The target was the Ras-like GTP-binding protein Rho1.

Target sequence: MSIQKKLIVVGDGACGKTCLLLAFAKDIYTEGYIPTVFETYVANIEADGKNVDLCLWDTAGQEDYARLRALQYPGTDVVLICFSVAWPDSLKNVYDRWWPEVKHFCPNVPILLIGTKSDIREDKQELTMLEQMKKRPVTREDAEAVAKRIRAMTYLECSAKTRFNIHTVFAEATRAAISQKKKRYKPNCVLI

Starting minibinder sequence: NSKKRFRKMVLLPYAYNLFMEALEKGLVSADQIEEAFKEMMKNEDGEEEIKEIIKKLEELLKKQ

Computed backbone of the complex, before any changes:
Amino acid sequence: MSIQKKLIVVGDGACGKTCLLLAFAKDIYTEGYIPTVFETYVANIEADGKNVDLCLWDTAGQEDYARLRALQYPGTDVVLICFSVAWPDSLKNVYDRWWPEVKHFCPNVPILLIGTKSDIREDKQELTMLEQMKKRPVTREDAEAVAKRIRAMTYLECSAKTRFNIHTVFAEATRAAISQKKKRYKPNCVLI
Amino acid sequence: NSKKRFRKMVLLPYAYNLFMEALEKGLVSADQIEEAFKEMMKNEDGEEEIKEIIKKLEELLKKQ
């Protein structure tokens, strides 16, 4: 019998949440519109010698419906908070919007910070377009600083387009989910 | 009870996606979704009730 764990993905719209899940679960990349119906809700993955059924919860299409999105948080074992490397504002919103929501609804649940669309760092055409808009890709240093502020277990970058690092993201998420220490803190002066 | 928790974790995202499709088509309101979901989450042994809601949603969407 395999271990069952629940993963939820959150983040600004168009940061590629559904593409990330599809790349892992179905080995599919689709540019443009992503259907709101997610056909695979369970993926089997082995992590640390354990067989895990990972239940995948996508929040795409709910960016304007915070109260409906909140219905999905109970019972979550690990959260991916996603932003796009191509869009600095999506990283700002990790701290300003998504982390407060996750902290409220999923206290003590492990968080991974995920930078999607990492392929843009090596795409001259996209980099030129960003420069014309007086913007730059999110730096790894800035993303790691946010990861520290939100107490994420790690920061990982990936690309659904190139398949870079996709399996690693979900392997690390699964390890976090099965380790599930409610808190990582030093006991204070309280005798236990 | 991990089997009951797991079955609800599989059925609830599917039900949610059907509700969101119905919302987009104007067949339900956000208030109706919230109320239905709160009810589904309360029922410790509610797999069959969730399946019935799914069936009703599928029938509603099929008529469109």

All structures and binding outcomes here were computed by a predictive model, and none was measured.

Applied to the starting design, Ala30Glu was predicted to be binding-neutral. On the binder's second helix, alanine had rested against target Leu68, whereas glutamate met target Tyr65 and formed a salt bridge with Arg67. The new charge pair may only have repaid the lost nonpolar contact, and the starting design remained the running best.

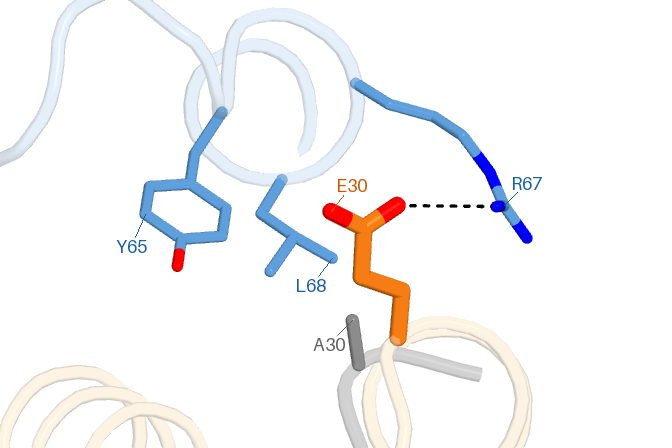
Ala30Glu is shown with the old side chain in gray, the new one in orange, and target Tyr65, Arg67 and Leu68 in blue. In every panel, a dashed line is a polar contact in that particular model; the text follows the consensus of the predictions, so the two can differ.

Relative to the running best, Lys3Arg, Leu12His and Met41Arg made the modelled interaction far weaker. Binder Lys3 had no regular partner, but Leu12 had touched target Trp57, and Met41 target Pro74. Polar replacements probably suited those nonpolar surfaces poorly, although this discarded candidate yielded no reliable structure to confirm it.

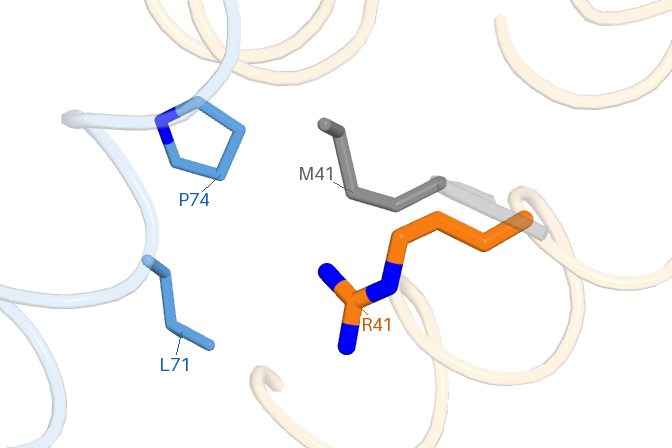
Met41Arg is overlaid on the earlier design's pose, beside target Leu71 and Pro74.

The swap Pro13Asn was made in the binder's first helix, and predicted binding improved greatly. Proline had lain against target Tyr41 and Trp57; asparagine contacted Cys55 and Trp57 and hydrogen-bonded to the backbone of Leu56. An amide can satisfy an exposed strand backbone, and removing proline may also have relaxed the helix, along which binder Phe6, Met9 and Tyr14 gained contacts. This candidate became the running best.

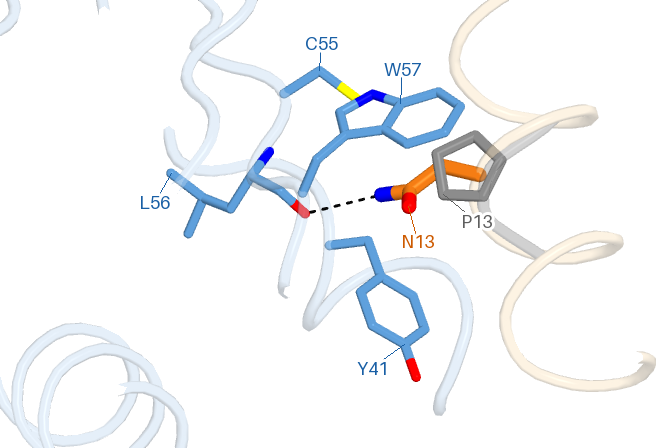
Pro13Asn is shown with target Tyr41, Cys55, Leu56 and Trp57.

The candidate carrying Asn13Tyr, Tyr16Ala and Glu34Asp was expected to lose much of its affinity. It removed the amide bonded to target Leu56 and the phenol bonded to target Leu68 and Gln72, and shortened the acid paired with target Arg67. No dependable complex emerged, so blame could not be divided, and the swaps were dropped.

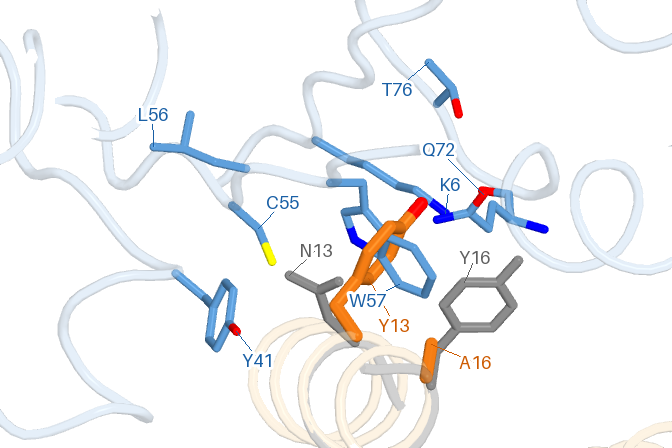
Asn13Tyr and Tyr16Ala are overlaid on the earlier pose, near target Tyr41, Leu56, Trp57 and Gln72.

For Leu12Asp, Ala30Gly and Ile33Glu, the computed consequence for complex formation was a loss. Binder Asp12 still reached target Trp57, but set a charge against its ring, while positions 30 and 33 both let go of target Leu68. Poorer nonpolar coverage was a plausible cause, and the running best stood.

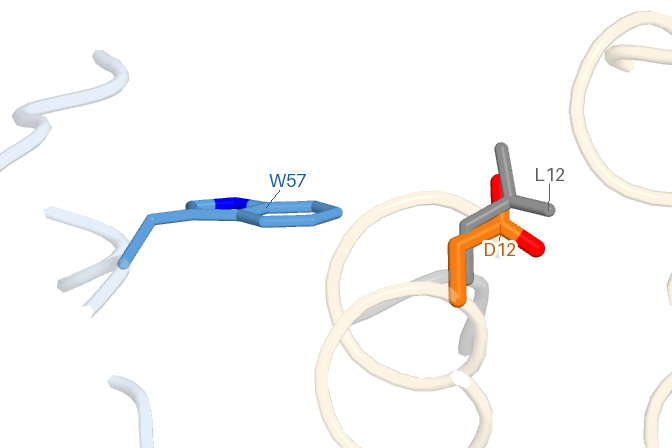
Leu12Asp is shown with target Trp57.

Introduced into the running best, Tyr14Ile neither favored nor disfavored predicted binding. On the first helix, tyrosine had touched target Val37 and Phe38, and isoleucine touched Val37 and Tyr41. The site apparently did not require an aromatic ring, but the swap was not adopted.

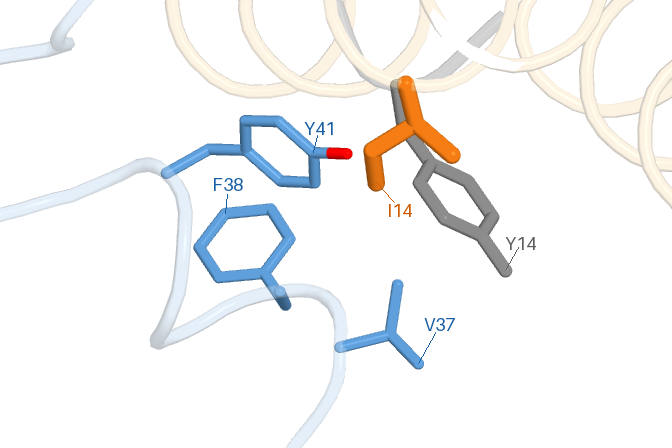
Tyr14Ile is shown with target Val37, Phe38 and Tyr41.

Compared with the running best, Asn17Leu, Met20Gln and Glu34Lys made the predicted interaction much weaker. Binder Leu17 settled against target Tyr41, which asparagine had only grazed, and position 20 moved from target Leu68 to Tyr65. Binder Lys34 put a positive charge beside target Arg67 in place of a salt bridge. Repulsion probably contributed, though no swap was isolated, and none was kept.

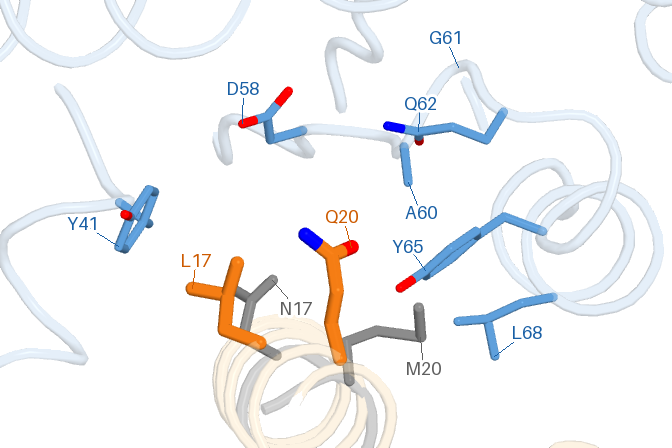
Met20Gln and Asn17Leu are shown near target Tyr41, Gln62, Tyr65 and Leu68.

The binder next received Arg5His, Glu34Asn and Phe37Val, and the outcome was a steep decline in predicted binding. Binder Arg5 had made no lasting contact, but Glu34 had paired with target Arg67, and Phe37 had spanned target Trp57 and Leu71. Lost charge and lost bulk could both have mattered. The candidate could not be placed with confidence and was set aside.

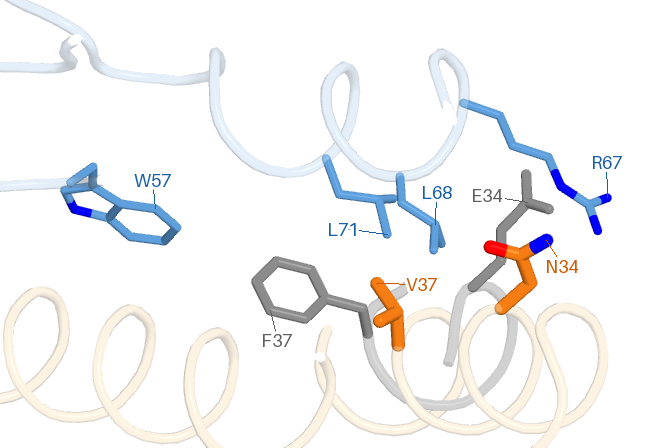
Phe37Val and Glu34Asn are overlaid on the earlier pose, beside target Trp57, Arg67, Leu68 and Leu71.

The Asn13Phe and Asn17Leu candidate was predicted to lose affinity heavily and was also discarded. Its bound position was uncertain, but phenylalanine could not supply the side-chain hydrogen bond to target Leu56, whereas binder Asn17 had had only a faint contact with target Tyr41 to lose. Both aromatic replacements at position 13 had now fared badly, suggesting a need for something small and polar, though neither was tested alone.

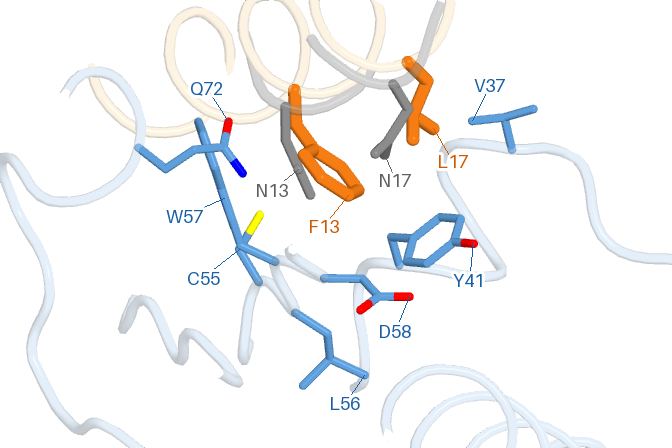
Asn13Phe and Asn17Leu are shown near target Tyr41, Cys55, Leu56 and Trp57.

Ile33Val made no appreciable difference to modelled complex formation. Although a methylene shorter, valine still reached target Leu68 from the second helix, while binder Ala30 lost touch with that residue. Either branched nonpolar side chain seemed adequate, and isoleucine stayed.

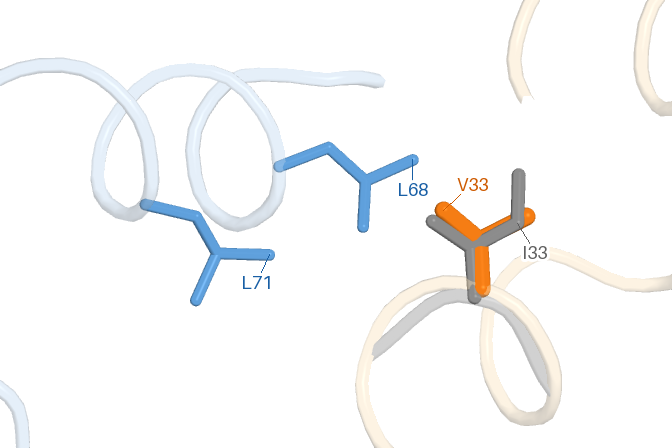
Ile33Val is shown with target Leu68 and Leu71.

Applied to the running best, Met20Gly and Glu24Leu strongly disfavored predicted binding. Glycine gave up methionine's contact with target Leu68, while leucine found target Tyr65 from a previously unengaged position. Binder Tyr16 also lost its hydrogen bond to the target's Leu68 backbone. Glycine may have left a gap and loosened the first helix, and the pair was rejected.

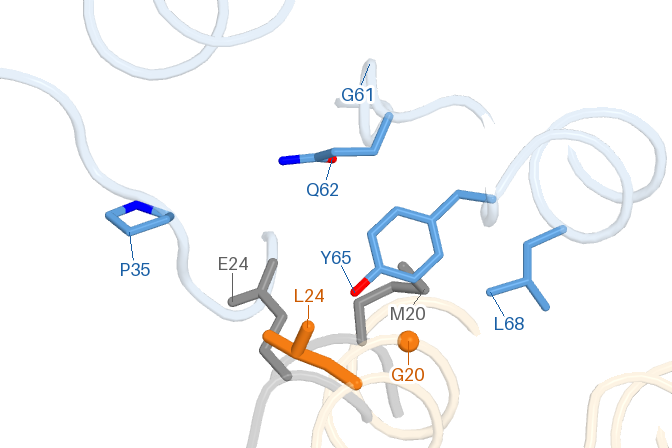
Met20Gly and Glu24Leu are shown near target Gly61, Gln62, Tyr65 and Leu68.

Relative to the running best, Tyr16Met and Met40Leu made the computed interaction stronger. Binder Met16 lay against target Gln72 but lacked tyrosine's hydrogen bonds to that residue and to Leu68. Position 40 had no consistent target contact before or after, while binder Glu34 gained one with target Leu71. The contacts did not readily explain the improvement or show which swap caused it. Both were carried forward.

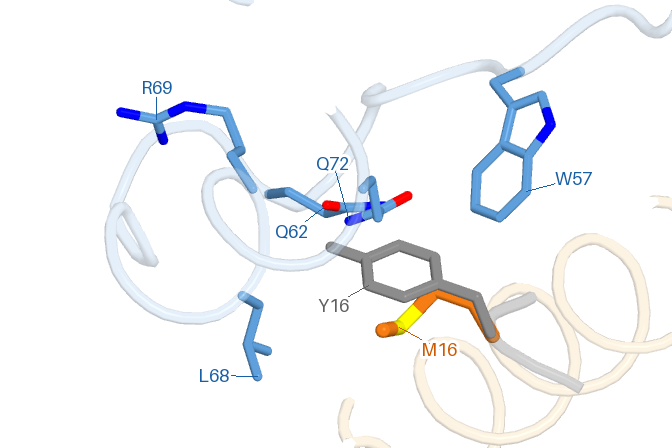
Tyr16Met is shown near target Trp57, Gln62, Leu68 and Gln72.

Met20Gln was then made on its own, and predicted binding declined sharply. Methionine had by now come to rest on target Gln62; glutamine merely brushed its surroundings, including target Tyr65 and Leu68. Since the side chains are similar in length, the site probably needed methionine's nonpolar character. That could also help account for both earlier losses involving position 20, and methionine was retained.

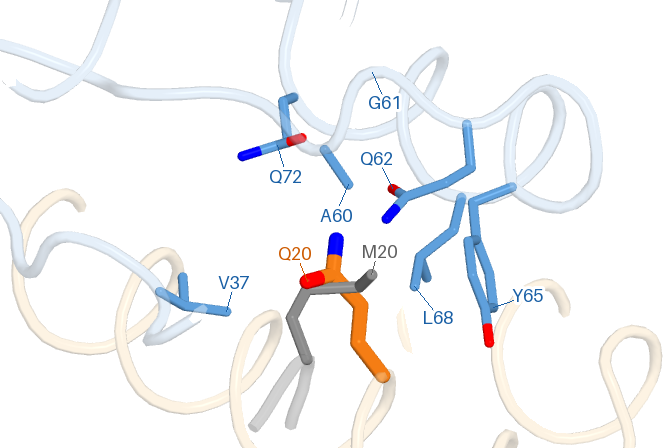
Met20Gln is shown near target Val37, Ala60, Gln62, Tyr65, Leu68 and Gln72.

The candidate with Met9Leu, Leu23Ile and Ile33Val was expected to keep roughly the affinity of the running best. Binder position 9 still met target Lys6, Cys55 and Trp57, position 23 target Tyr65, and position 33 target Leu68. These sites appeared to tolerate similar nonpolar side chains, and the running best was unchanged.

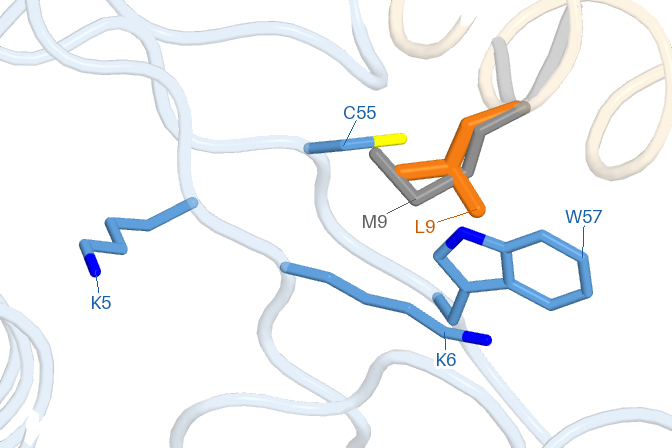
Met9Leu is shown with target Lys5, Lys6, Cys55 and Trp57.

For Tyr14Ile, Glu24His and Ala30Glu, the predicted consequence for complex formation was a gain. Binder Ile14 added target Val37 to its position's contact with Tyr41, and binder Glu30 added target Leu68 to Tyr65. At position 24, histidine hydrogen-bonded to the backbone of target Gly61, where glutamate had found no stable partner. The swaps at 14 and 30 had each been neutral in earlier designs, which pointed to histidine without excluding a joint effect. All three entered the running best.

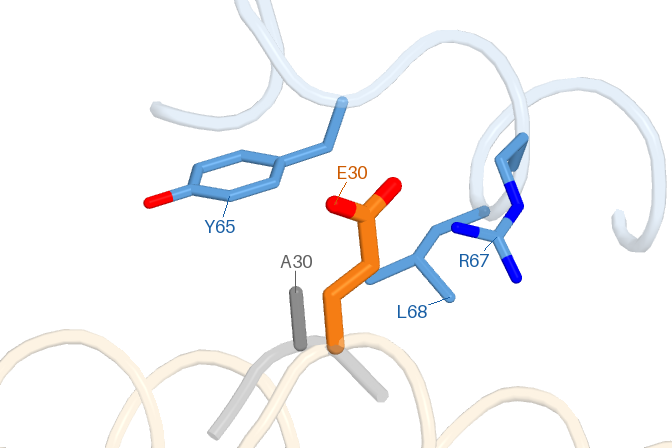
Ala30Glu is shown with target Tyr65, Arg67 and Leu68.

Applied to the running best, Lys3Ile was computed to be binding-neutral. Near the start of the first helix, both side chains only skimmed target Gln4, so their chemistry probably mattered little. Lysine stayed.

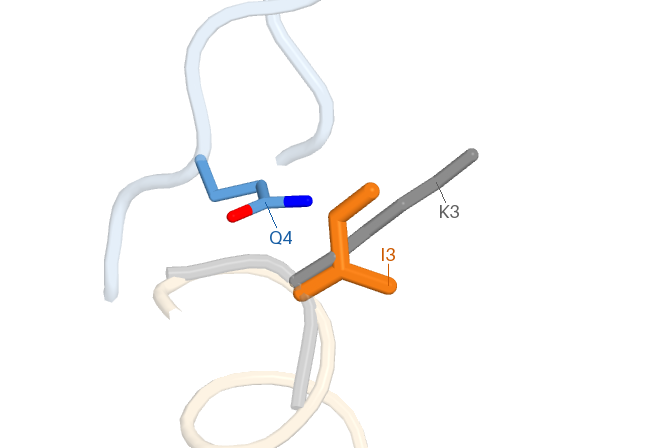
Lys3Ile is shown with target Gln4.

The best design overall combined Pro13Asn, Tyr14Ile, Tyr16Met, Glu24His, Ala30Glu and Met40Leu. It had a confidently modelled interface and was predicted to bind far better than the starting design.

Final sequence: NSKKRFRKMVLLNIAMNLFMEALHKGLVSEDQIEEAFKELMKNEDGEEEIKEIIKKLEELLKKQ

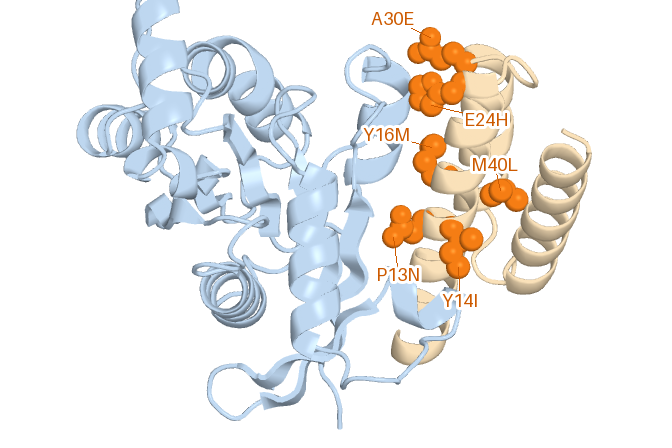
The final complex is shown with the target in pale blue, the binder in pale orange, and side chains that differ from the start as orange spheres.

Against Rho1, the predictions favored a largely nonpolar binder face with a few well-placed polar groups. The clearest preferences, each supported by a single swap, were Asn13, bonded to the backbone of target Leu56, and Met20, lying against target Gln62 and Tyr65. Binder Phe6, Met9, Val10 and Leu12 covered the target's strands, while Ile33, Phe37 and Met41 covered the patch around target Leu68, Leu71 and Pro74. Acids at binder positions 31 and 34 paired with target Arg67. Binder Met16 and a hydrogen-bonding His24 were favored too, though only as parts of combinations.

Conservative nonpolar swaps were tolerated at binder positions 9, 23 and 33, as were isoleucine at 14 and glutamate at 30. The predictions argued directly against proline at 13 and glutamine at 20. Less certainly, since the evidence came from grouped swaps, they argued against aromatic rings at 13, glycine at 20, polar or charged residues at 12, 33 and 41, a smaller side chain at 37, and replacing Glu34, particularly with a positive charge facing target Arg67.